A minibinder on the strand edge and C-terminal helix of a STAS domain

The target is a STAS domain-containing protein from Pseudonocardia, and the sequence shown may be one domain of it. The surface covered by the binder has two parts. One is a pair of neighboring strands with the loops at their ends, offering exposed backbone and nonpolar side chains. The other is a patch near the C-terminal helix, where nonpolar residues lie close to acidic ones. The binder is a minibinder of 63 residues. All structures here are models, and every effect on binding is a computed judgment, drawn from how a structure prediction model rates the interface, not a measurement.

Target sequence: MEEARPVHPPEPVTSSAREYSRDGLAEMLAVRPAPGLALLMLFGEIDLTGSADVGAWVEGQEADRVVLDLSDVGFVAARAARRLAEAQQTLRRRGSVVRVVVSGNPVLSRVLRLVGSFDLYDSVAAACR

Starting binder sequence: MRRALERAAPVLPPESREVFEENLPEIEATIREGGAAAAMQFFGRDIEIELPDGRRIRFTASP

In silico complex, binder last:
């Protein structure tokens, strides 16, 4: 796999550089176990730059039940949480049930409760039922 | 990513879960190679992954 990406870097310090977090891994994963269910899994941190893309991706999903799994998200900026609330409202206007998983993250749970009327669950299995 | 895939496995239909778990390293590698976003759909013992560039990759049951 020869990427057109530049650079052979000085190594161990580069984890903070722009090189890895944006280019090498999927940040969003949709798992559709059955026709009426979309399990949307997010990774990393959702800051201002990523919030519009994540929000558009979420609100574009078509399923009777949309479950947003934030268990691997370490941080969500307040603006990103508000964008997710907007995406939830859009999905609900289309008739979708929206559920959000925040397993083991009380700080994120608090941010989400302050920002919007999210339906919070502590496990994917519970949210998908 | 691996932990997320493991959280998803229990919600799959049993036959899909079996294929998913048998192929988990390859599924993860496919998603990582594909970049920003991916989608998975399940058809019995077949799994289809759609990548951001439009490619579709199928995994089927082992013999």
């Amino acid at each position: 796999m020869e990427e057109a990406r530049p650079v052979h870097p000085p190594e161990p310090v580069t984890s903070s550089a722009r090189e890895y977090s944006r280019d090498g891994l999927a940040e969003m994963l949709a798992v559709r176990p059955a026709p009426g269910l979309a399990l949307l899994m997010l990774f990393g941190e959702i800051d201002l730059t990523g919030s519009a893309d994540v929000g558009a991706w979420v609100e574009g999903q078509e399923a009777d039940r949309v479950v947003l799994d934030l268990s691997d998200v370490g941080f969500v900026a307040a603006r990103a949480a508000r964008r997710l609330a907007e995406a939830q409202q859009t999905l609900r206007r289309r008739g979708s049930v929206v559920r959000v998983v925040v397993s083991g993250n009380p700080v994120l749970s608090r941010v989400l409760r302050l920002v919007g009327s999210f339906d919070l669950y502590d496990s994917v299995a519970a949210a998908c039922r | 990513m691996r932990r997320a895939l493991e959280r998803a496995a229990p919600v799959l239909p049993p036959e899909s879960r079996e294929v998913f778990e048998e192929n988990l390293p390859e599924i993860e590698a496919t998603i990582r190679e594909g970049g920003a976003a991916a989608a998975m759909q399940f058809f019995g013992r077949d799994i289809e992954i759609e990548l951001p560039d439009g490619r579709r990759i199928r995994f089927t049951a082992s013999p």

In the starting model, the binder's first helix faces the target's helix and acidic loop. R3 forms a salt bridge with target D72, and R7 forms salt bridges with D69 and D72. M1 and A4 rest on F43, A8 lies against M41, V11 meets A125 and C128, and L12 covers P33. The binder's second helix places I31 on L29 and R32 on L25. Its segment from G35 to F42 then runs along target residues 26 to 33, joined largely by hydrogen bonds between the two backbones. This starting design is the first running best.

1. The first design carries M1Y, at the binder's N-terminus, and A36V, in the loop before its strand. It is computed to be strongly unfavorable, and the starting design remains the running best. Y1 stays against target F43 and adds a hydrogen bond to E27. At position 36, however, the backbone hydrogen bonds with E27 and M28 give way to side-chain packing on Y20 and E27, and the whole pose shifts. Valine's extra bulk may be hard to fit where the two backbones pair.

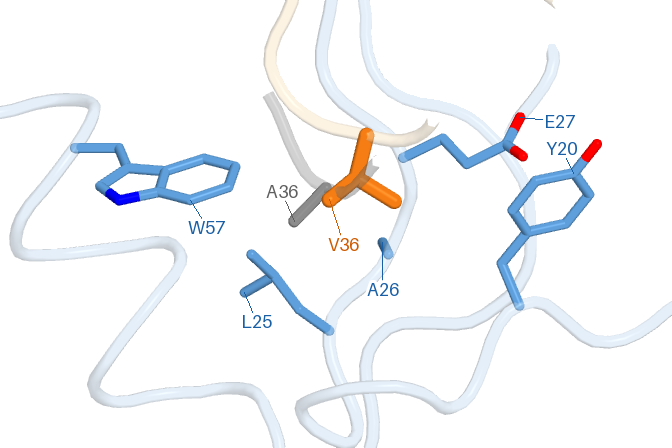
Close-up of A36V, with the old side chain in gray, the new one in orange, and target residues Y20, L25, A26, E27 and W57 in blue. These views use one predicted model apiece and draw its polar contacts as dashes; the text counts only contacts that most of the models share.

2. Two substitutions in the binder strand, A39Q and F42E, make up this design. It is inferior to the running best by the score, plainly though not drastically, and is not carried forward. Q39 gains contact with target A30 and R32, including a hydrogen bond to R32. F42 had packed on V31, R32 and P33, whereas E42 keeps only slight contact with R32 and P33. A likely reason is that a charged side chain replaces an aromatic one on a partly nonpolar surface.

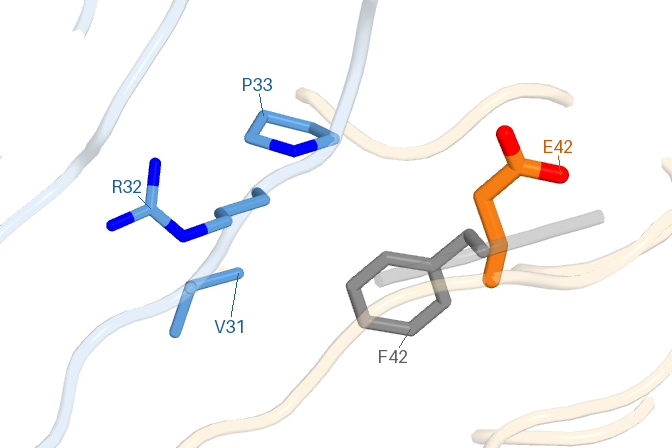
Close-up of F42E with target residues V31, R32 and P33.

3. Here the first helix changes at three places: R3Q, A4S and R7Y. The design is far inferior by the score, and the running best stands. The old residues supply salt bridges to target D72 and D69 and nonpolar contact with M41 and F43. With the new ones, the model cannot place the binder reliably, so no replacement contacts can be read. Both arginines lose their positive charge beside acidic residues, which may well contribute, but the three changes are not separated.

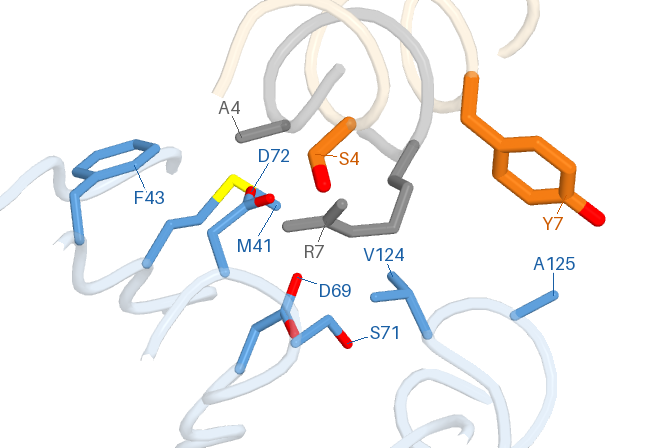
Close-up of R7Y and A4S, with the variant laid onto the earlier design's pose, and target residues M41, F43, D69, S71, D72, V124 and A125.

4. M1I, A4K and V11I also fall on the binder's N-terminal segment. Together they are computed to be strongly unfavorable, and none is kept. M1 and A4 had rested on target F43, with A4 also touching M41, while V11 had met A125 and C128. The new model gives no dependable placement for any of them. Lysine puts a charge where a small nonpolar residue had faced M41 and F43, a plausible source of trouble, though the blame cannot be assigned.

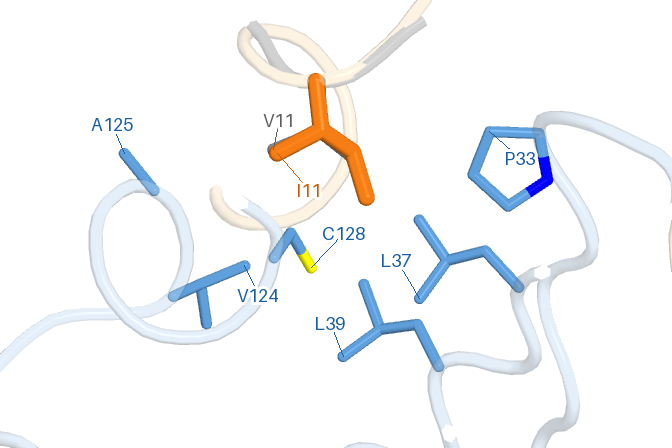
Close-up of V11I, with the variant laid onto the earlier design's pose, and target residues P33, L37, L39, V124, A125 and C128.

5. A38I and F42E both alter the binder strand. By the score this design is far inferior, and the running best is unchanged. A38 had shared backbone hydrogen bonds with target M28 and A30; I38 makes only light contact with L29 and A30. E42 holds no lasting contact at all. The pose moves, and the neighboring residues A36, A37 and M40 also lose contacts with M28 or A30. The larger side chain at 38 may disturb the pairing, while F42E again exchanges an aromatic residue for a charge.

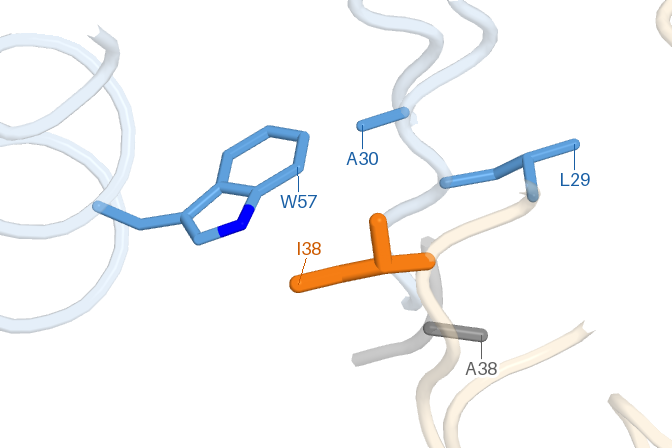
Close-up of A38I, with the old binder laid onto the new pose, and target residues L29, A30 and W57.

6. One substitution in the first helix, V11Q, is joined by one in the loop before the strand, G35N. The pair is computed to be highly unfavorable and is dropped. V11 had packed on target A125 and C128, and G35 had shared a backbone hydrogen bond with A26. Neither contact survives in a model that can be trusted. Glutamine is polar where valine met a largely nonpolar patch, which may matter, but G35N could be equally responsible.

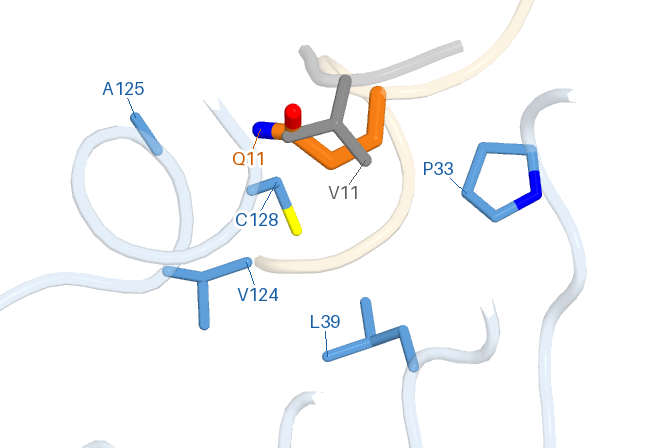
Close-up of V11Q with target residues P33, L39, V124, A125 and C128.

7. L12A shortens a side chain at the end of the first helix, and A36L enlarges one in the loop before the strand. The result is far inferior by the score, so both original residues stay. L12 had covered target P33, and A36 had paired through its backbone with E27 and M28. No reliable arrangement replaces these contacts. Lost nonpolar surface at 12 and added bulk at 36 are both reasonable suspects.

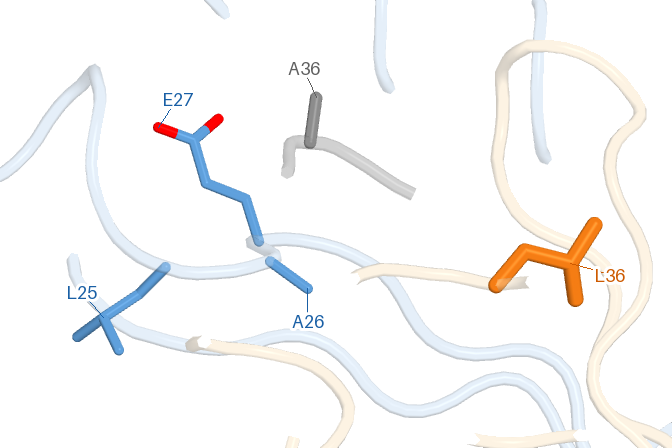
Close-up of A36L, with the variant laid onto the earlier design's pose, and target residues L25, A26 and E27.

8. R3H in the first helix and A38F in the strand are computed to be strongly unfavorable together, and the running best holds. R3 loses its salt bridge to target D72, and H3 finds no stable partner. F38 keeps the backbone hydrogen bond with A30 but not the one with M28, and the pose shifts. Phenylalanine's size may be awkward at this paired position, though the change at R3 is an equally open explanation.

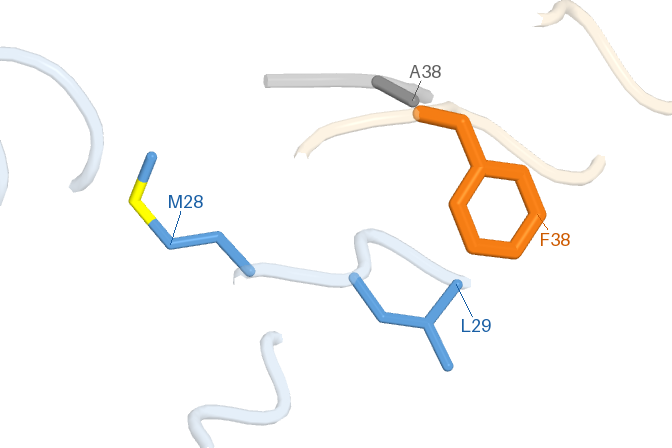
Close-up of A38F with target residues M28 and L29.

9. A37V and A39L each enlarge a nonpolar side chain in the binder strand. This design is level with the running best by the score, and it does not replace it. V37 packs on target M28, as A37 did, and L39 turns a slight touch on A30 into fuller packing. The pose shifts nonetheless. The added contact brings no computed benefit, and the contacts alone do not say why.

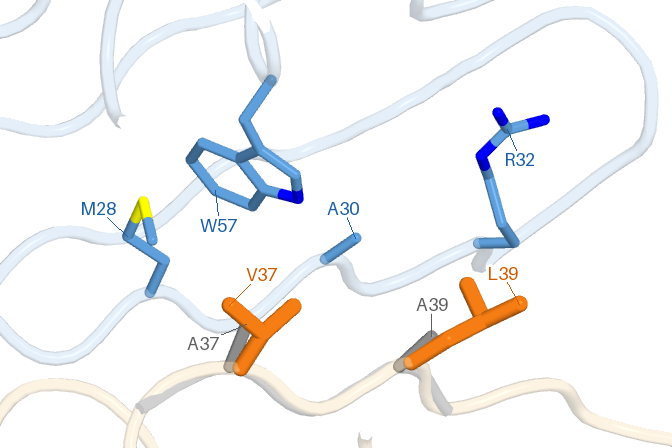
Close-up of A37V and A39L, with the old binder laid onto the new pose, and target residues M28, A30, R32 and W57.

10. Three substitutions, I31L and R32E in the second helix and M40I in the strand, leave the computed result essentially unchanged. None is adopted. L31 still packs on target L29, and I40 keeps both the packing on L29 and V31 and the backbone hydrogen bonds with A30 and R32. E32 gives up the contact R32 had with L25. Leucine and isoleucine are similar in size and polarity, which fits the small effect, and the loss at 32 appears tolerable in this combination.

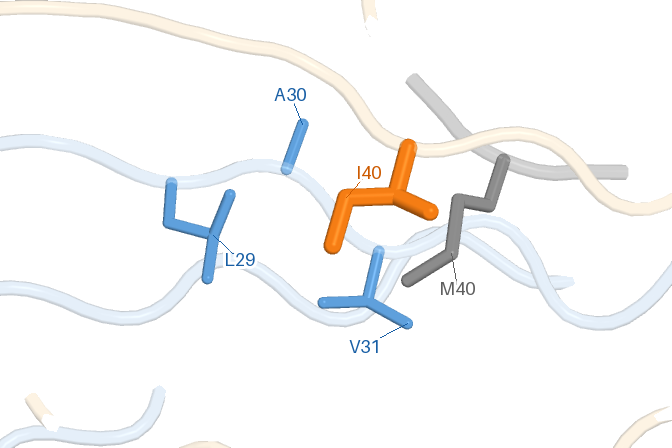
Close-up of M40I with target residues L29, A30 and V31.

11. The next design combines A8M, V11I and L12N along the first helix and just beyond it. It is far inferior by the score and is set aside. The original residues cover target M41, A125, C128 and P33 in turn; with the new ones, the binder's placement becomes uncertain. Asparagine is a polar substitute for leucine against P33, a possible weakness, but M8 and I11 change the same face and cannot be cleared.

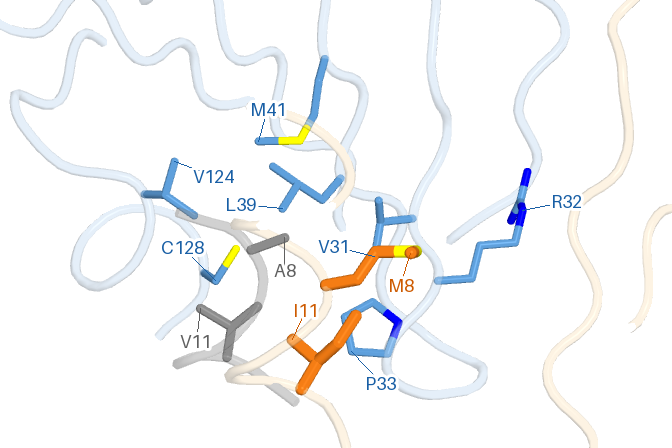
Close-up of V11I and A8M, with the variant laid onto the earlier design's pose, and target residues V31, R32, P33, L39, M41, V124 and C128.

12. E33G, at the end of the second helix, and A37E, at the start of the strand, produce no meaningful computed change. The running best is kept. Position 33 has no lasting target contact before or after. E37 leaves M28 and instead packs on target Y20, with hydrogen bonds to Y20 and W57. New polar contacts may simply offset the lost nonpolar one.

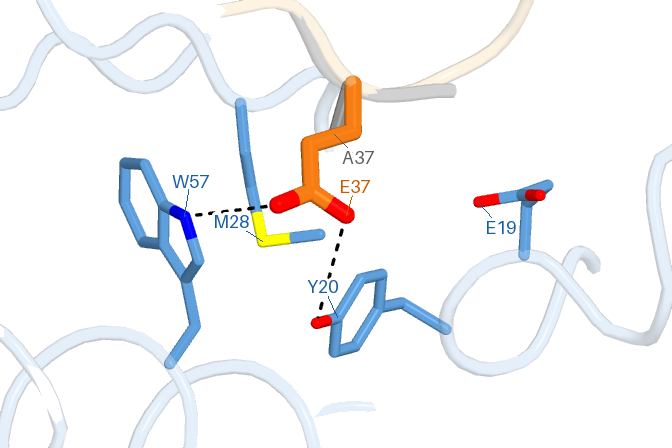
Close-up of A37E, with the old binder laid onto the new pose, and target residues E19, Y20, M28 and W57.

13. R7F in the first helix and A37Q in the strand are computed to be very unfavorable as a pair, and neither is kept. R7 had bridged target D69 and D72 while packing on S71 and V124, and A37 had rested on M28. The altered binder has no dependable placement. Phenylalanine cannot form a salt bridge with the two aspartates, which probably hurts, although A37Q is not tested separately.

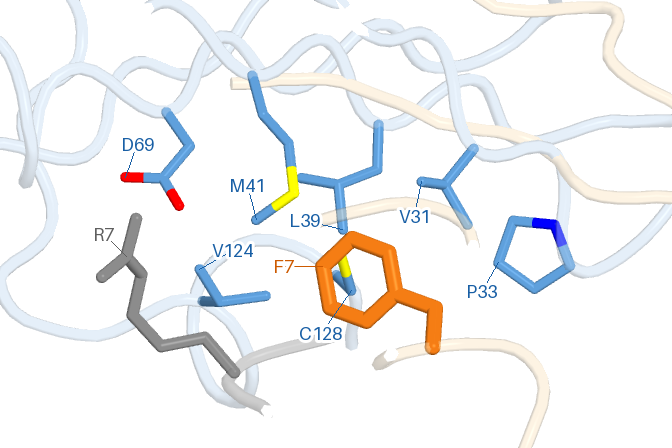
Close-up of R7F, with the variant laid onto the earlier design's pose, and target residues V31, P33, L39, M41, D69, V124 and C128.

14. A36G, A37R and M40I are computed to be favorable together. This design becomes the running best, and all three are carried forward. G36 keeps the backbone hydrogen bond with target M28 but not that with E27. R37 still packs on M28, and its side chain adds a hydrogen bond to the backbone of A26 and a salt bridge with D53. I40 retains its backbone pairing with A30 and R32 and its packing on V31, losing L29. Arginine's positive charge suits D53, but the gain belongs to the trio.

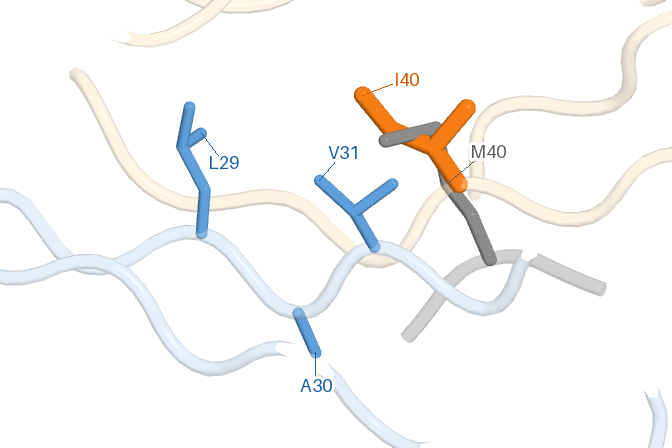
Close-up of M40I with target residues L29, A30 and V31.

15. V11I in the first helix is tried with R37Q in the strand. The pair is inferior to the new running best by the score, and both changes are discarded. I11 reaches more of the target than V11 did, touching P33, V124 and C128, and R7 gains contact with M41. Q37 still packs on M28 but loses the salt bridge with D53 and the hydrogen bond to A26. The missing charge at 37 is a likely cost, one that the wider contact at 11 does not repay.

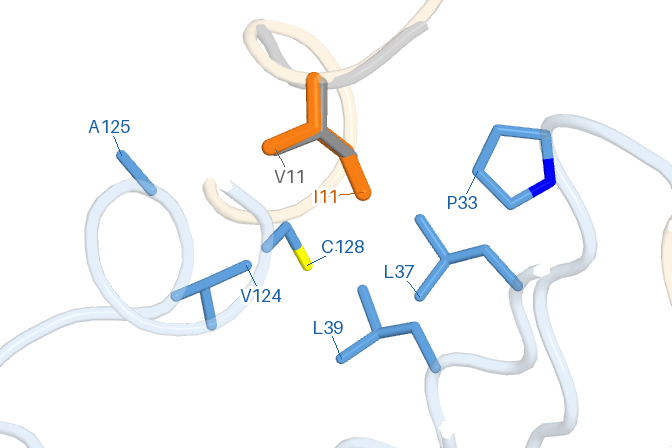
Close-up of V11I with target residues P33, L37, L39, V124, A125 and C128.

16. This design joins A8I in the first helix, S16K in the second and G35P in the loop before the strand. It is computed to be unfavorable, and the running best remains. I8 packs on target V31 as well as M41. K16 only grazes P33, and P35 touches E27 as lightly as G35 did. Elsewhere, R37 loses its hydrogen bond to A26 and F42 its packing on V31. Those losses accompany the decline, but the contacts do not show which substitution causes them.

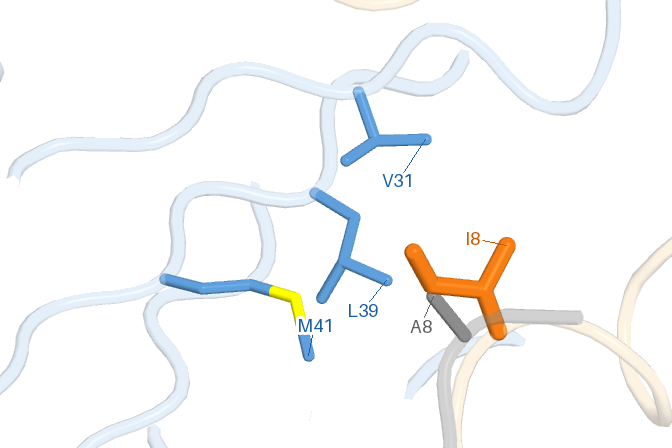
Close-up of A8I with target residues V31, L39 and M41.

17. A38N and A39E bring polar side chains into the binder strand. Together they are inferior by the score and are not retained. N38 preserves the backbone hydrogen bonds with target M28 and A30, while E39 packs on A30 and R32 and forms a salt bridge with R32. R37 gains contact with W57 but loses its hydrogen bond to A26. The opposite charges of E39 and R32 suit each other, so the contacts do not fully explain the decline.

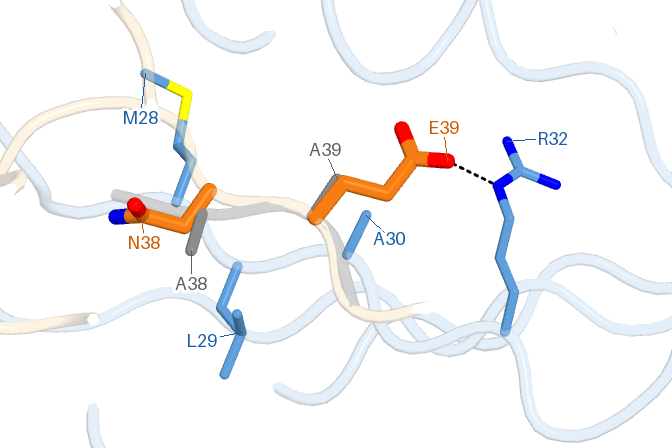
Close-up of A38N and A39E, with the old binder laid onto the new pose, and target residues M28, L29, A30 and R32.

18. A8I returns, now paired with Q41T in the strand. This design is superior by the score, and both substitutions enter the running best. I8 covers target V31 and M41, where A8 reached only M41, and T41 still packs on R32. R7 gains M41, and V11 gains V124 and A125. There are losses too: A4 leaves M41, R7 leaves S71, and R37 gives up its salt bridge with D53. Greater nonpolar surface at 8 may outweigh them, though Q41T shares the credit.

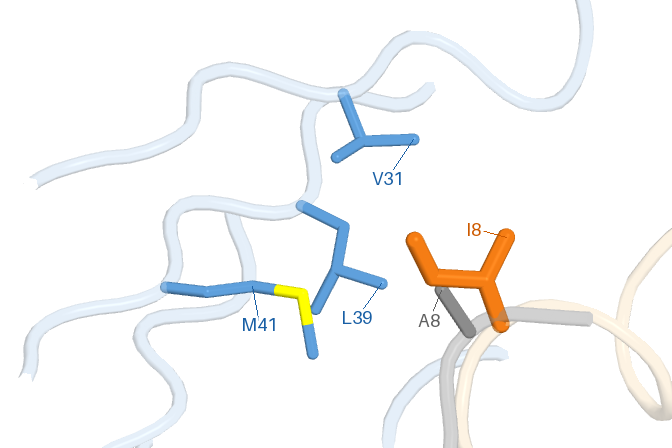
Close-up of A8I with target residues V31, L39 and M41.

19. A38N and A39E are tried once more, this time on the updated running best. Again the pair is computed to be unfavorable, and A38 and A39 stay. The backbone hydrogen bonds with target M28 and A30 persist, and E39 again packs on A30 and R32 and bridges R32. The pose shifts, R37 gains W57, and I40 exchanges V31 for L29. As before, a well-matched charge pair does not bring a better result, and the contacts leave the reason open.

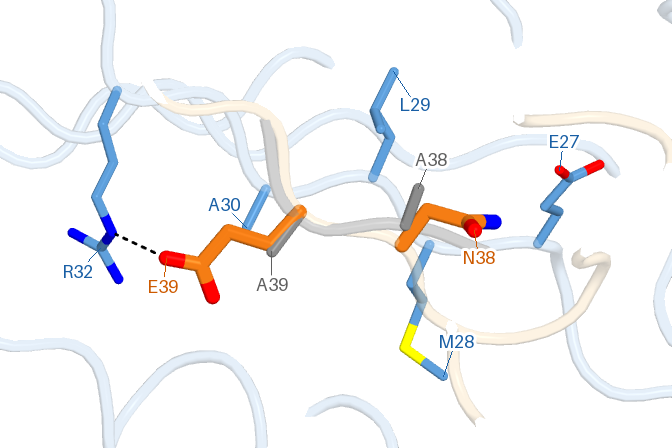
Close-up of A38N and A39E, with the old binder laid onto the new pose, and target residues E27, M28, L29, A30 and R32.

The overall best is therefore the design with A8I and Q41T added to A36G, A37R and M40I. By the score it is far superior to the starting design, and its interface is predicted with confidence.

Final binder sequence: MRRALERIAPVLPPESREVFEENLPEIEATIREGGGRAAITFFGRDIEIELPDGRRIRFTASP

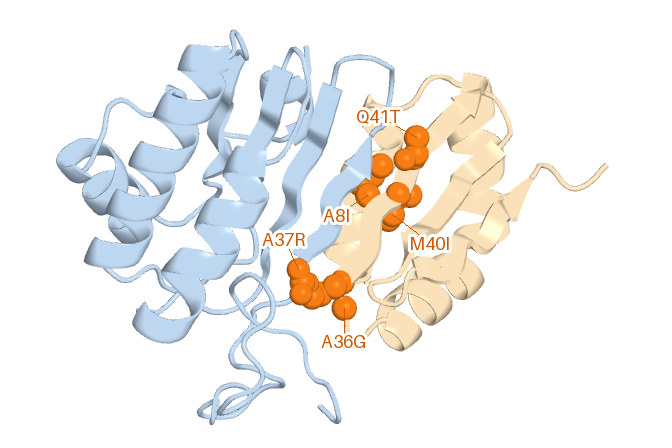
The whole final complex, with the target in pale blue, the binder in pale orange, and the side chains that differ from the start as orange spheres.

What the predictions favor is a binder that answers each part of this surface in kind. Facing the acidic patch, position 7 calls for a positive charge: R7 bridges target D69 and D72 in the final model, and both aromatic replacements belong to designs that fare far worse. R3 is less certain, since its bridge to D72 is not among the final contacts, although both designs that replace it also fare far worse.

Along the rest of the first helix, nonpolar side chains carry the interface. M1 covers L29 and F43, A4 meets F43, I8 covers V31 and M41, V11 meets P33, V124, A125 and C128, and L12 covers P33. Isoleucine at 8 appears in one losing and one winning combination, so its benefit is likely rather than isolated. At 11, valine is the safer choice: isoleucine never appears in a winning design, even when it gains contacts, though it always has companions.

In the strand, backbone pairing comes first. Position 36 favors a small residue, with glycine in the winning combination and valine and leucine in losing ones. A38 is best left small, as larger or polar replacements all accompany declines. I40 combines backbone pairing with packing on V31, and F42 supplies nonpolar contact with V31 and P33 that glutamate does not replace. Arginine at 37 is supported, but its salt bridge with D53 is absent from the final model, so its role there remains unclear. Threonine at 41 is compatible with R32, its separate effect unknown.

The main things to avoid are lost charge at 7, bulk at 36 and 38, and a negative charge at 42. An added contact, even a salt bridge to R32, is not by itself a sign of stronger predicted binding.